Interviewer: The target is dimethylglycine dehydrogenase from Marinococcus halophilus, possibly just one domain of it.

Target sequence: MKIAFLLFNQMTSLDFVGFYDSVTRLQTMGYCPDLSWDICALEENVSDDRGIHYHIETVQPPLAAYDMVFVPGGIGTRKLKDDKTFTDWLSTAQAVPIKVSVCTGSLLFGGAGFLHDRQATTNPSALDLLGEYTEKAQAKRIVQDVKSDTIITGGGVAASIDLGLYVCEFLSDRQTALVIADKMDYPYYF

Starting minibinder sequence: SRFDLELMLFKKMVRNLPDYSPEDRESIKEAVEEFVEKHKNDPEKRALVEELDKEMKEAMAKV

Structure prediction before any mutation:
Amino acid sequence: MKIAFLLFNQMTSLDFVGFYDSVTRLQTMGYCPDLSWDICALEENVSDDRGIHYHIETVQPPLAAYDMVFVPGGIGTRKLKDDKTFTDWLSTAQAVPIKVSVCTGSLLFGGAGFLHDRQATTNPSALDLLGEYTEKAQAKRIVQDVKSDTIITGGGVAASIDLGLYVCEFLSDRQTALVIADKMDYPYYF
Amino acid sequence: SRFDLELMLFKKMVRNLPDYSPEDRESIKEAVEEFVEKHKNDPEKRALVEELDKEMKEAMAKV
Repeated sequence: MKIAFLLFNQMTSLDFVGFYDSVTRLQTMGYCPDLSWDICALEENVSDDRGIHYHIETVQPPLAAYDMVFVPGGIGTRKLKDDKTFTDWLSTAQAVPIKVSVCTGSLLFGGAGFLHDRQATTNPSALDLLGEYTEKAQAKRIVQDVKSDTIITGGGVAASIDLGLYVCEFLSDRQTALVIADKMDYPYYF
Repeated sequence: SRFDLELMLFKKMVRNLPDYSPEDRESIKEAVEEFVEKHKNDPEKRALVEELDKEMKEAMAKV
């Protein structure tokens, strides 16, 4: 299994690292030893919303070869959901079987055309805006929708860890997710 | 392969079917039926998707 973590300017870094740190433990702790990932963006240098700089080695790859794509949220999503360059790139993930977002990252899925008739969530403050892309927006911390692909969307920033552990359970089992949560000293996944 | 991943995901969902809402169970059933239809004429995949279809029907009967 290969994951694309999609980074962009003005994202919330905790959205990324909360999910990244939990999910990548599937590999580092030996539960899914074949798990691999790329950290991807449209350009080599990405800054979060508060002065963290990421150097990106995997620039604008076609996403169709990945098994999962992940998008964080942040204030940058407000413009990026309408940016043709980004949404055309994200749309190359159409056939990717697992699509995951946290916070306002689901607005990027909306901009790429993935949310027609799909259940989804976002940061609670953005639920009305998510409603522009789907009539099935949900006020829940984690929402899973299954069709030919699976879309898993999480709520606010701290929900990135819950979402990562949910995906650990989804890809392995509940016991794996509970062991990882304990290793992270995270008491809100049970 | 992509087929093997999707098959694994559907088998896990069907195994856990009682944990889903009635609406989500129906969505999973429809997704499984579509996946079976897509692959049922492939000799290498037919037995695997027929087994999945049987498991789905048995799981729905128990909820």

Designer: All the structures and binding outcomes here come from computation, and none is a measurement.

Interviewer: What happens with L5N in the binder?

Designer: Leu5, in the first helix, rests against the target's Met1 and Asp67. With asparagine, predicted affinity is far lower, and the model cannot place the binder with confidence. A short polar amide is probably a poor substitute for leucine's nonpolar surface beside the methionine. The starting design remains the reference, the best so far, on which each change is made.

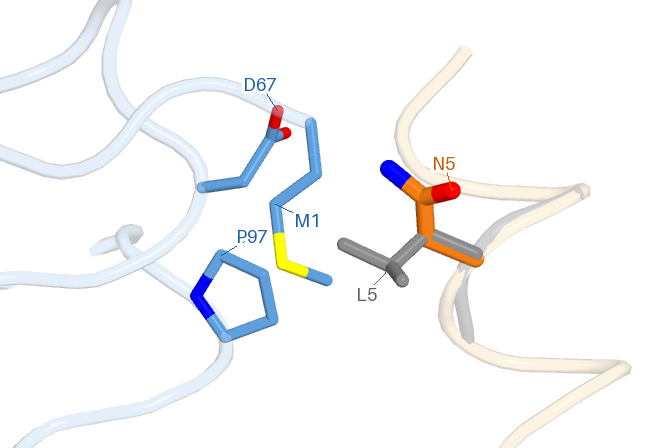
L5N overlaid on the earlier pose near target Met1, Asp67 and Pro97, with the old side chain gray, the new one orange and target residues blue. In every panel, a dashed line is a polar contact in that particular model; the discussion ignores those that don't recur across predictions.

Interviewer: And R2H?

Designer: Arg2, in the binder's opening loop, hydrogen-bonds to the backbone of target Ala64, Tyr66 and Ala95, forms a salt bridge with Asp67 and touches Pro97. The change is predicted to strengthen binding, so it enters the reference. His2 keeps the Ala64 bond and the Pro97 contact and hydrogen-bonds to Asp67, while binder Glu6 now meets Pro97 too. The salt bridge appears dispensable, perhaps because a compact polar ring fits these loops with less loss of flexibility.

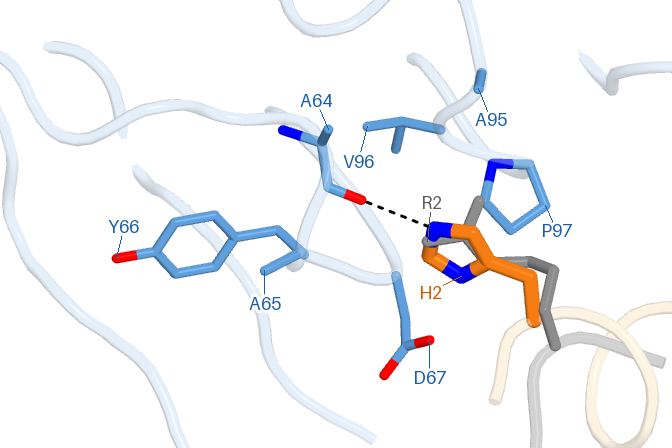
R2H among target Ala64, Tyr66, Asp67, Ala95 and Pro97.

Interviewer: What does H2W do at the same position?

Designer: It replaces the histidine that contacts target Ala64, Asp67 and Pro97. This variant is much less likely to bind, by the model, and has no reliable placement on the target. Tryptophan's double ring may be too bulky for the space between the loops.

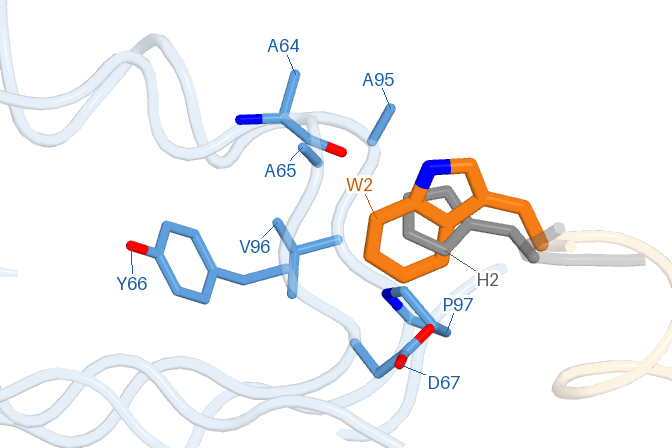
H2W overlaid on the earlier pose near target Ala64, Asp67 and Pro97.

Interviewer: How about H2Y?

Designer: Again the change removes histidine's bonds to target Ala64 and Asp67 and its contact with Pro97. Predicted affinity falls sharply, and the binder's position becomes uncertain. Tyrosine can hydrogen-bond, but its hydroxyl sits farther out than histidine's nitrogens, probably at the wrong distance for the same partners. His2 stays.

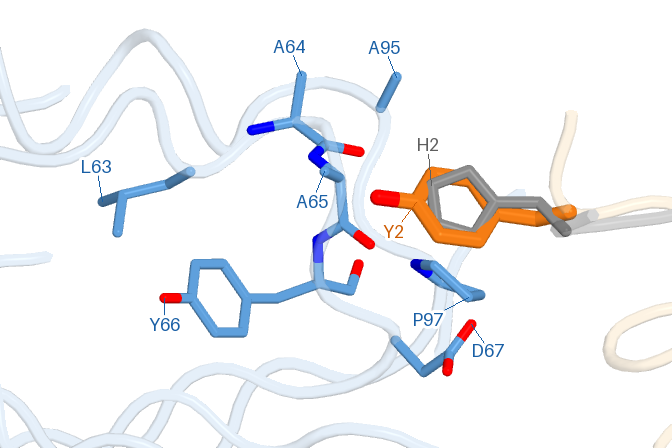
H2Y overlaid on the earlier pose beside target Ala64, Asp67 and Pro97.

Interviewer: Farther along the binder's first helix, what about K12N?

Designer: Lys12 lies against target Phe170 and hydrogen-bonds to the backbone of Ser172, at the end of a target helix. Asparagine is predicted to weaken binding greatly. No dependable complex emerges, so I can only infer that it is too short to reach that backbone, and that losing the charge may matter too.

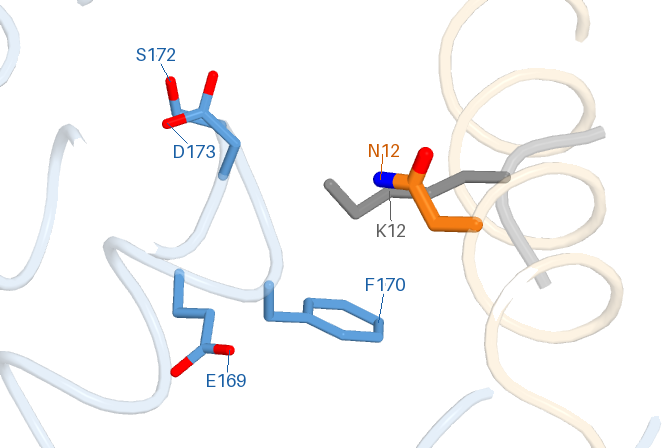
K12N near target Glu169, Phe170, Ser172 and Asp173.

Interviewer: What comes of L5Q?

Designer: Leu5 still sits against target Met1 and Asp67. By the model, the glutamine variant is far less likely to bind. As with asparagine, no trustworthy pose results. The longer amide fails as the shorter one does, which suggests that this position needs hydrophobic character.

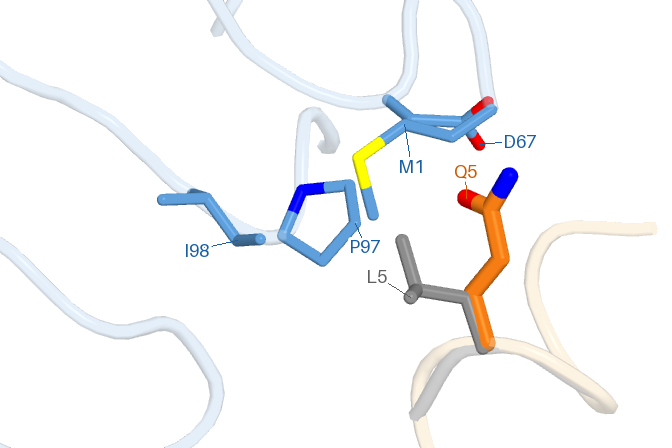
L5Q overlaid on the earlier pose near target Met1, Asp67, Pro97 and Ile98.

Interviewer: What about the charge reversal E6K?

Designer: Glu6, in the binder's first helix, touches target Pro97. Predicted affinity is much higher with lysine, and the reference now carries both R2H and E6K. Lys6 keeps the proline contact and adds a hydrogen bond to the backbone of target Ser148, while binder Leu5 also reaches Pro97. Lysine's carbon chain can lie along the proline while its amino group donates to a backbone carbonyl, which a charged glutamate cannot do. That plausibly explains the gain.

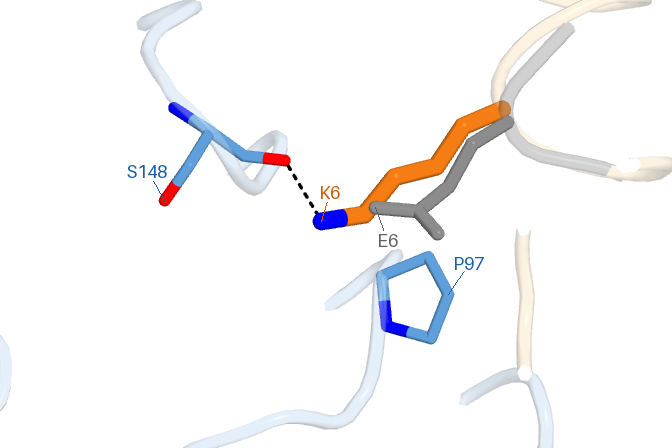
E6K beside target Pro97 and Ser148.

Interviewer: How does F10V fare?

Designer: Phe10, in the same helix, only grazes target Val146 and Lys147. Valine is predicted to weaken binding severely. It makes no lasting contact with the target, although binder His2 gains a bond to the backbone of target Ala95. The lost contacts seem too light to explain this. The ring may support the binder's own fold, and valine is also a poorer helix former.

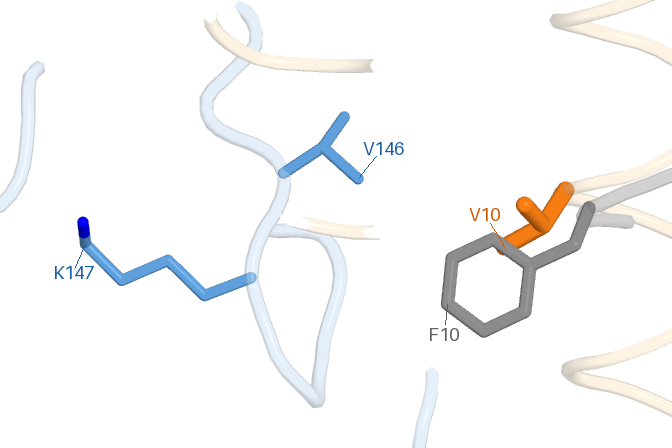
F10V near target Val146 and Lys147.

Interviewer: What does H2Y do now that Lys6 is present?

Designer: In this reference, His2's only steady contact is with target Pro97. The tyrosine variant is again far less likely to bind, by the model, and cannot be positioned reliably. So the sensitivity persists even when histidine shows no steady hydrogen bonds, which points toward size and shape as part of the reason.

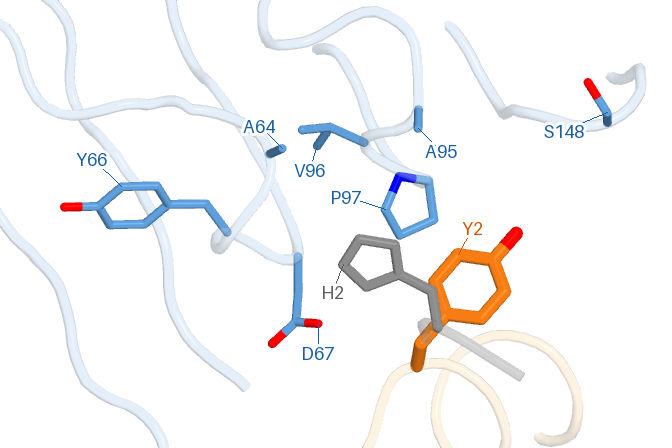
H2Y among target Ala64, Asp67, Ala95, Pro97 and Ser148.

Interviewer: And K45R?

Designer: Lys45 is in a binder loop and has no persistent contact with the target. Predicted affinity is essentially unchanged. Arginine also stays clear of the target and preserves the charge, so there is probably little to gain or lose. The reference keeps lysine.

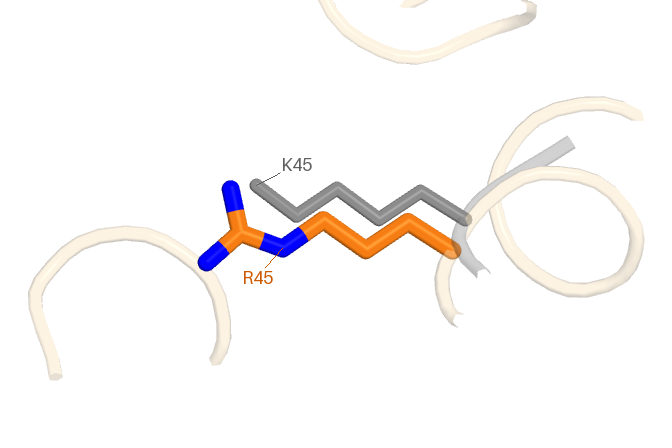
K45R, with no target residue close enough to be drawn.

Interviewer: Back at binder position 2, what about H2V?

Designer: The histidine being replaced leans on target Pro97. With valine, predicted affinity is far lower. Val2 still touches Pro97, so the contacts don't explain the drop. Considering arginine, tryptophan and tyrosine as well, my inference is that these loops prefer a strongly polar side chain without a broad hydrophobic ring.

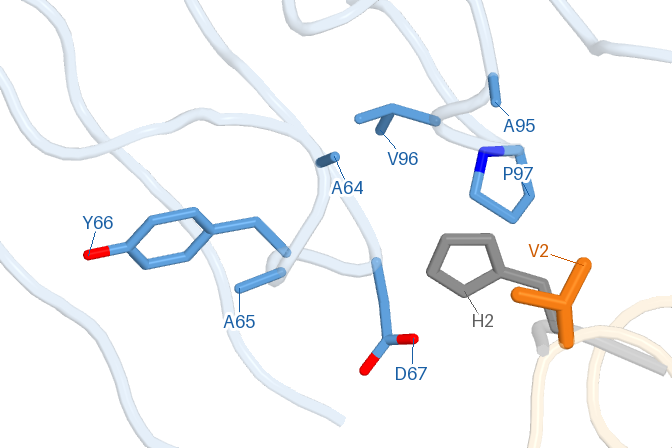
H2V near target Ala64, Asp67, Ala95 and Pro97.

Interviewer: What happens with K12M?

Designer: In the current reference, Lys12 hydrogen-bonds to the backbone of target Glu169 and Ser172 and lies along Phe170. Methionine is predicted to weaken binding substantially. It contacts target Leu171 instead, and binder Ser27 gains a bond to the backbone of target Val146. Methionine has similar reach but no charged tip, so the lost bonds at the helix end are the likely cost.

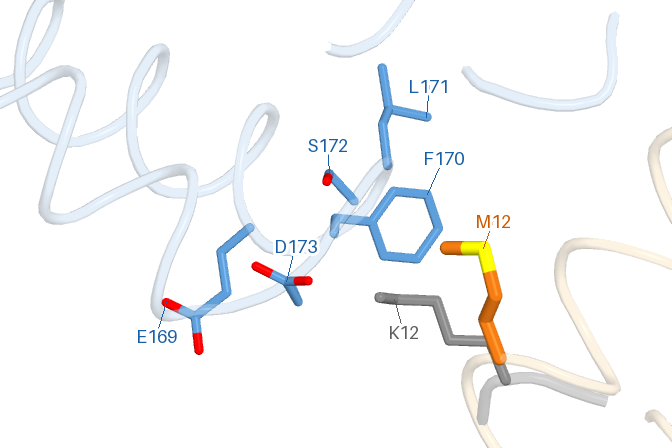
K12M beside target Glu169, Phe170, Leu171 and Ser172.

Interviewer: And K12L?

Designer: It removes the same lysine links to target Glu169, Phe170 and Ser172. The model makes this variant much less likely to bind. Leu12 only skims target Phe170, Leu171 and Ser172. A helix's C-terminal end exposes carbonyl oxygens that suit a positive hydrogen-bond donor, and leucine presumably has nothing to offer them.

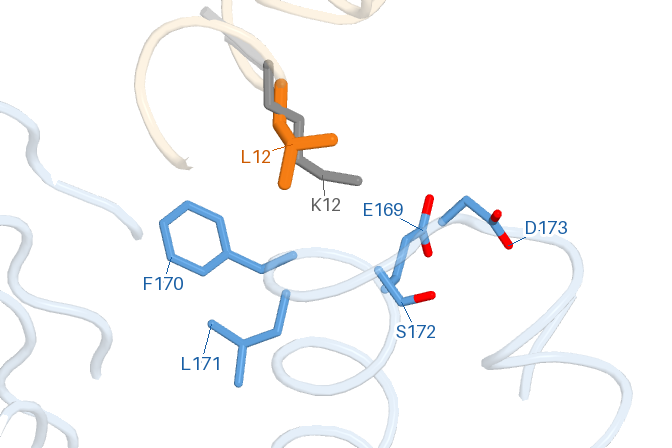
K12L near target Glu169, Phe170, Leu171 and Ser172.

Interviewer: What does K6M do?

Designer: Binder Lys6 touches target Pro97 and bonds to the backbone of Ser148. Predicted affinity is lower with methionine, so lysine stays. Met6 preserves the proline contact but loses the hydrogen bond, which supports the idea that lysine's amino group contributes beyond the packing of its chain.

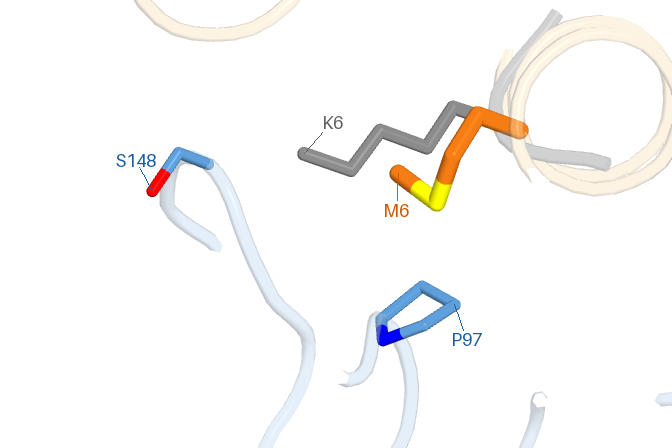
K6M beside target Pro97 and Ser148.

Interviewer: How about Y20F?

Designer: Tyr20, in a binder loop, makes only glancing contact with target Gln144. The variant is about as likely to bind as the reference, by the model, and is not adopted. Phenylalanine brushes Gln144 in the same way, so the hydroxyl seems to add little.

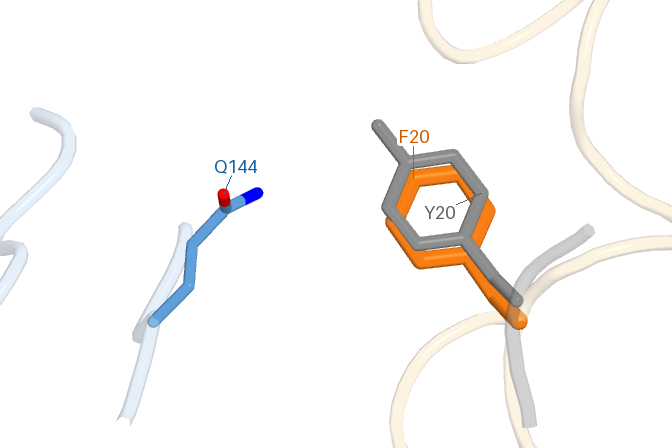
Y20F near target Gln144.

Interviewer: And the opposite swap, F10Y?

Designer: Binder Phe10 lightly touches target Val146 and Lys147. Predicted affinity stays about level, and the reference keeps phenylalanine. Tyr10 adds a hydrogen bond to the backbone of Lys147, but that may only repay the cost of taking its hydroxyl away from water. Set beside valine's result, this suggests that the aromatic ring is what matters.

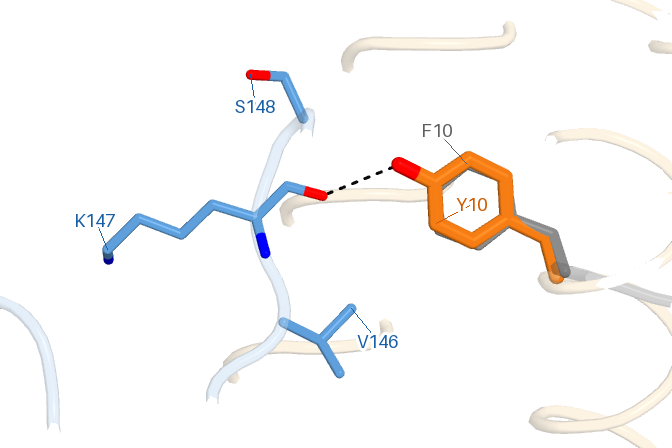
F10Y near target Val146, Lys147 and Ser148.

Interviewer: What comes of K6A?

Designer: It takes away the lysine that spans target Pro97 and Ser148. The change is predicted to weaken binding greatly. Ala6 holds no steady contact with the target. Methionine keeps the proline contact and suffers less, so both lysine's chain and its tip appear to count.

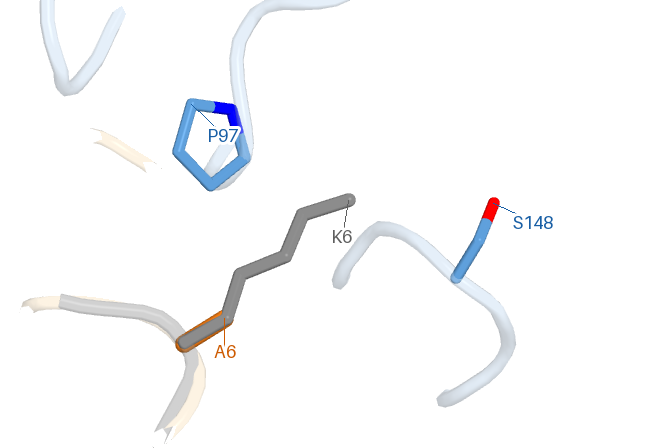
K6A near target Pro97 and Ser148.

Interviewer: What about K12Y?

Designer: Binder Lys12 again starts out bonded to the backbone of target Glu169 and Ser172, alongside Phe170. With tyrosine, predicted affinity is far lower. Tyr12 hydrogen-bonds to Glu169 and lies against it and Phe170, but the Ser172 bond is gone. Binder Met8 gains contact with target Leu171, while binder Leu5 loses target Met1. A rigid, neutral ring apparently cannot replace lysine at the helix end, and it may shift the binder.

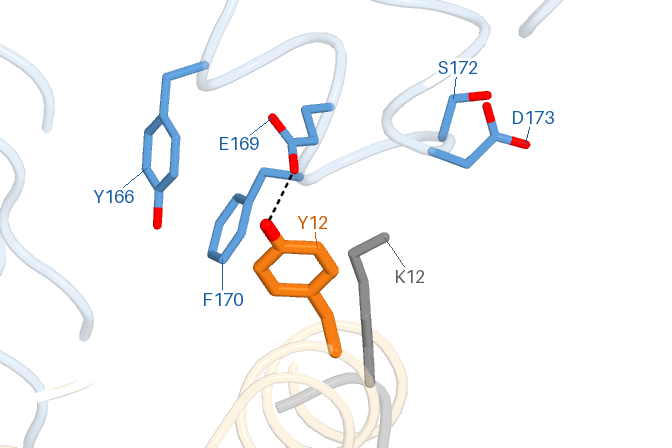
K12Y among target Tyr166, Glu169, Phe170, Ser172 and Asp173.

Interviewer: Which design comes out best overall?

Designer: The reference with R2H and E6K. Its predicted affinity is far higher than the starting design's, and the model is confident of its interface.

Final sequence: SHFDLKLMLFKKMVRNLPDYSPEDRESIKEAVEEFVEKHKNDPEKRALVEELDKEMKEAMAKV

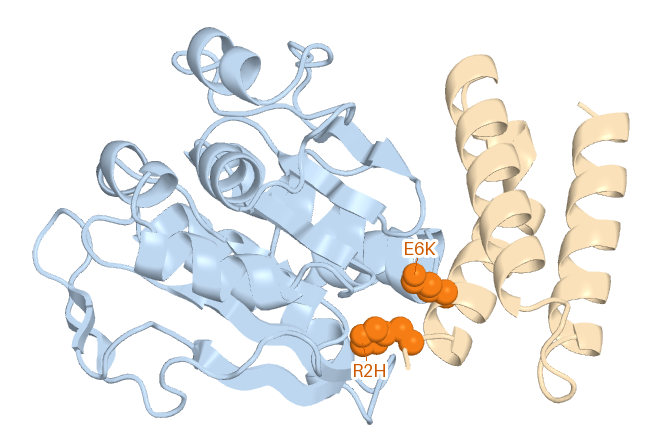
The whole final complex, with the target pale blue, the binder pale orange and the side chains that differ from the start as orange spheres.

Interviewer: So what does this target want from a binder?

Designer: The predictions favor a helix with hydrophobic contacts flanked by lysines that reach the target's backbone. Binder Leu5 covers target Met1, Asp67 and Pro97. Binder Leu9 meets target Ile98 and Phe170, and binder Met13 meets Val146 and Phe170. From the binder's second helix, Ile28 and Ala31 touch target Val146 and Lys147, respectively. Of these hydrophobic positions, only 5 is varied in any step, so the others' preferences remain open.

Lysine is favored at binder position 6, crossing target Pro97 to Ser148, and at 12, lying along Phe170 and bonding to Glu169 and Ser172. Position 2 does best with histidine beside Pro97, and position 10 with an aromatic ring. Conservative swaps at 20 and 45 make little difference.

The predictions argue against polar amides at 5, against tryptophan, tyrosine or valine at 2, and against valine at 10. They also disfavor glutamate, methionine or alanine at 6, and every uncharged replacement tried at 12, even one that makes a new hydrogen bond.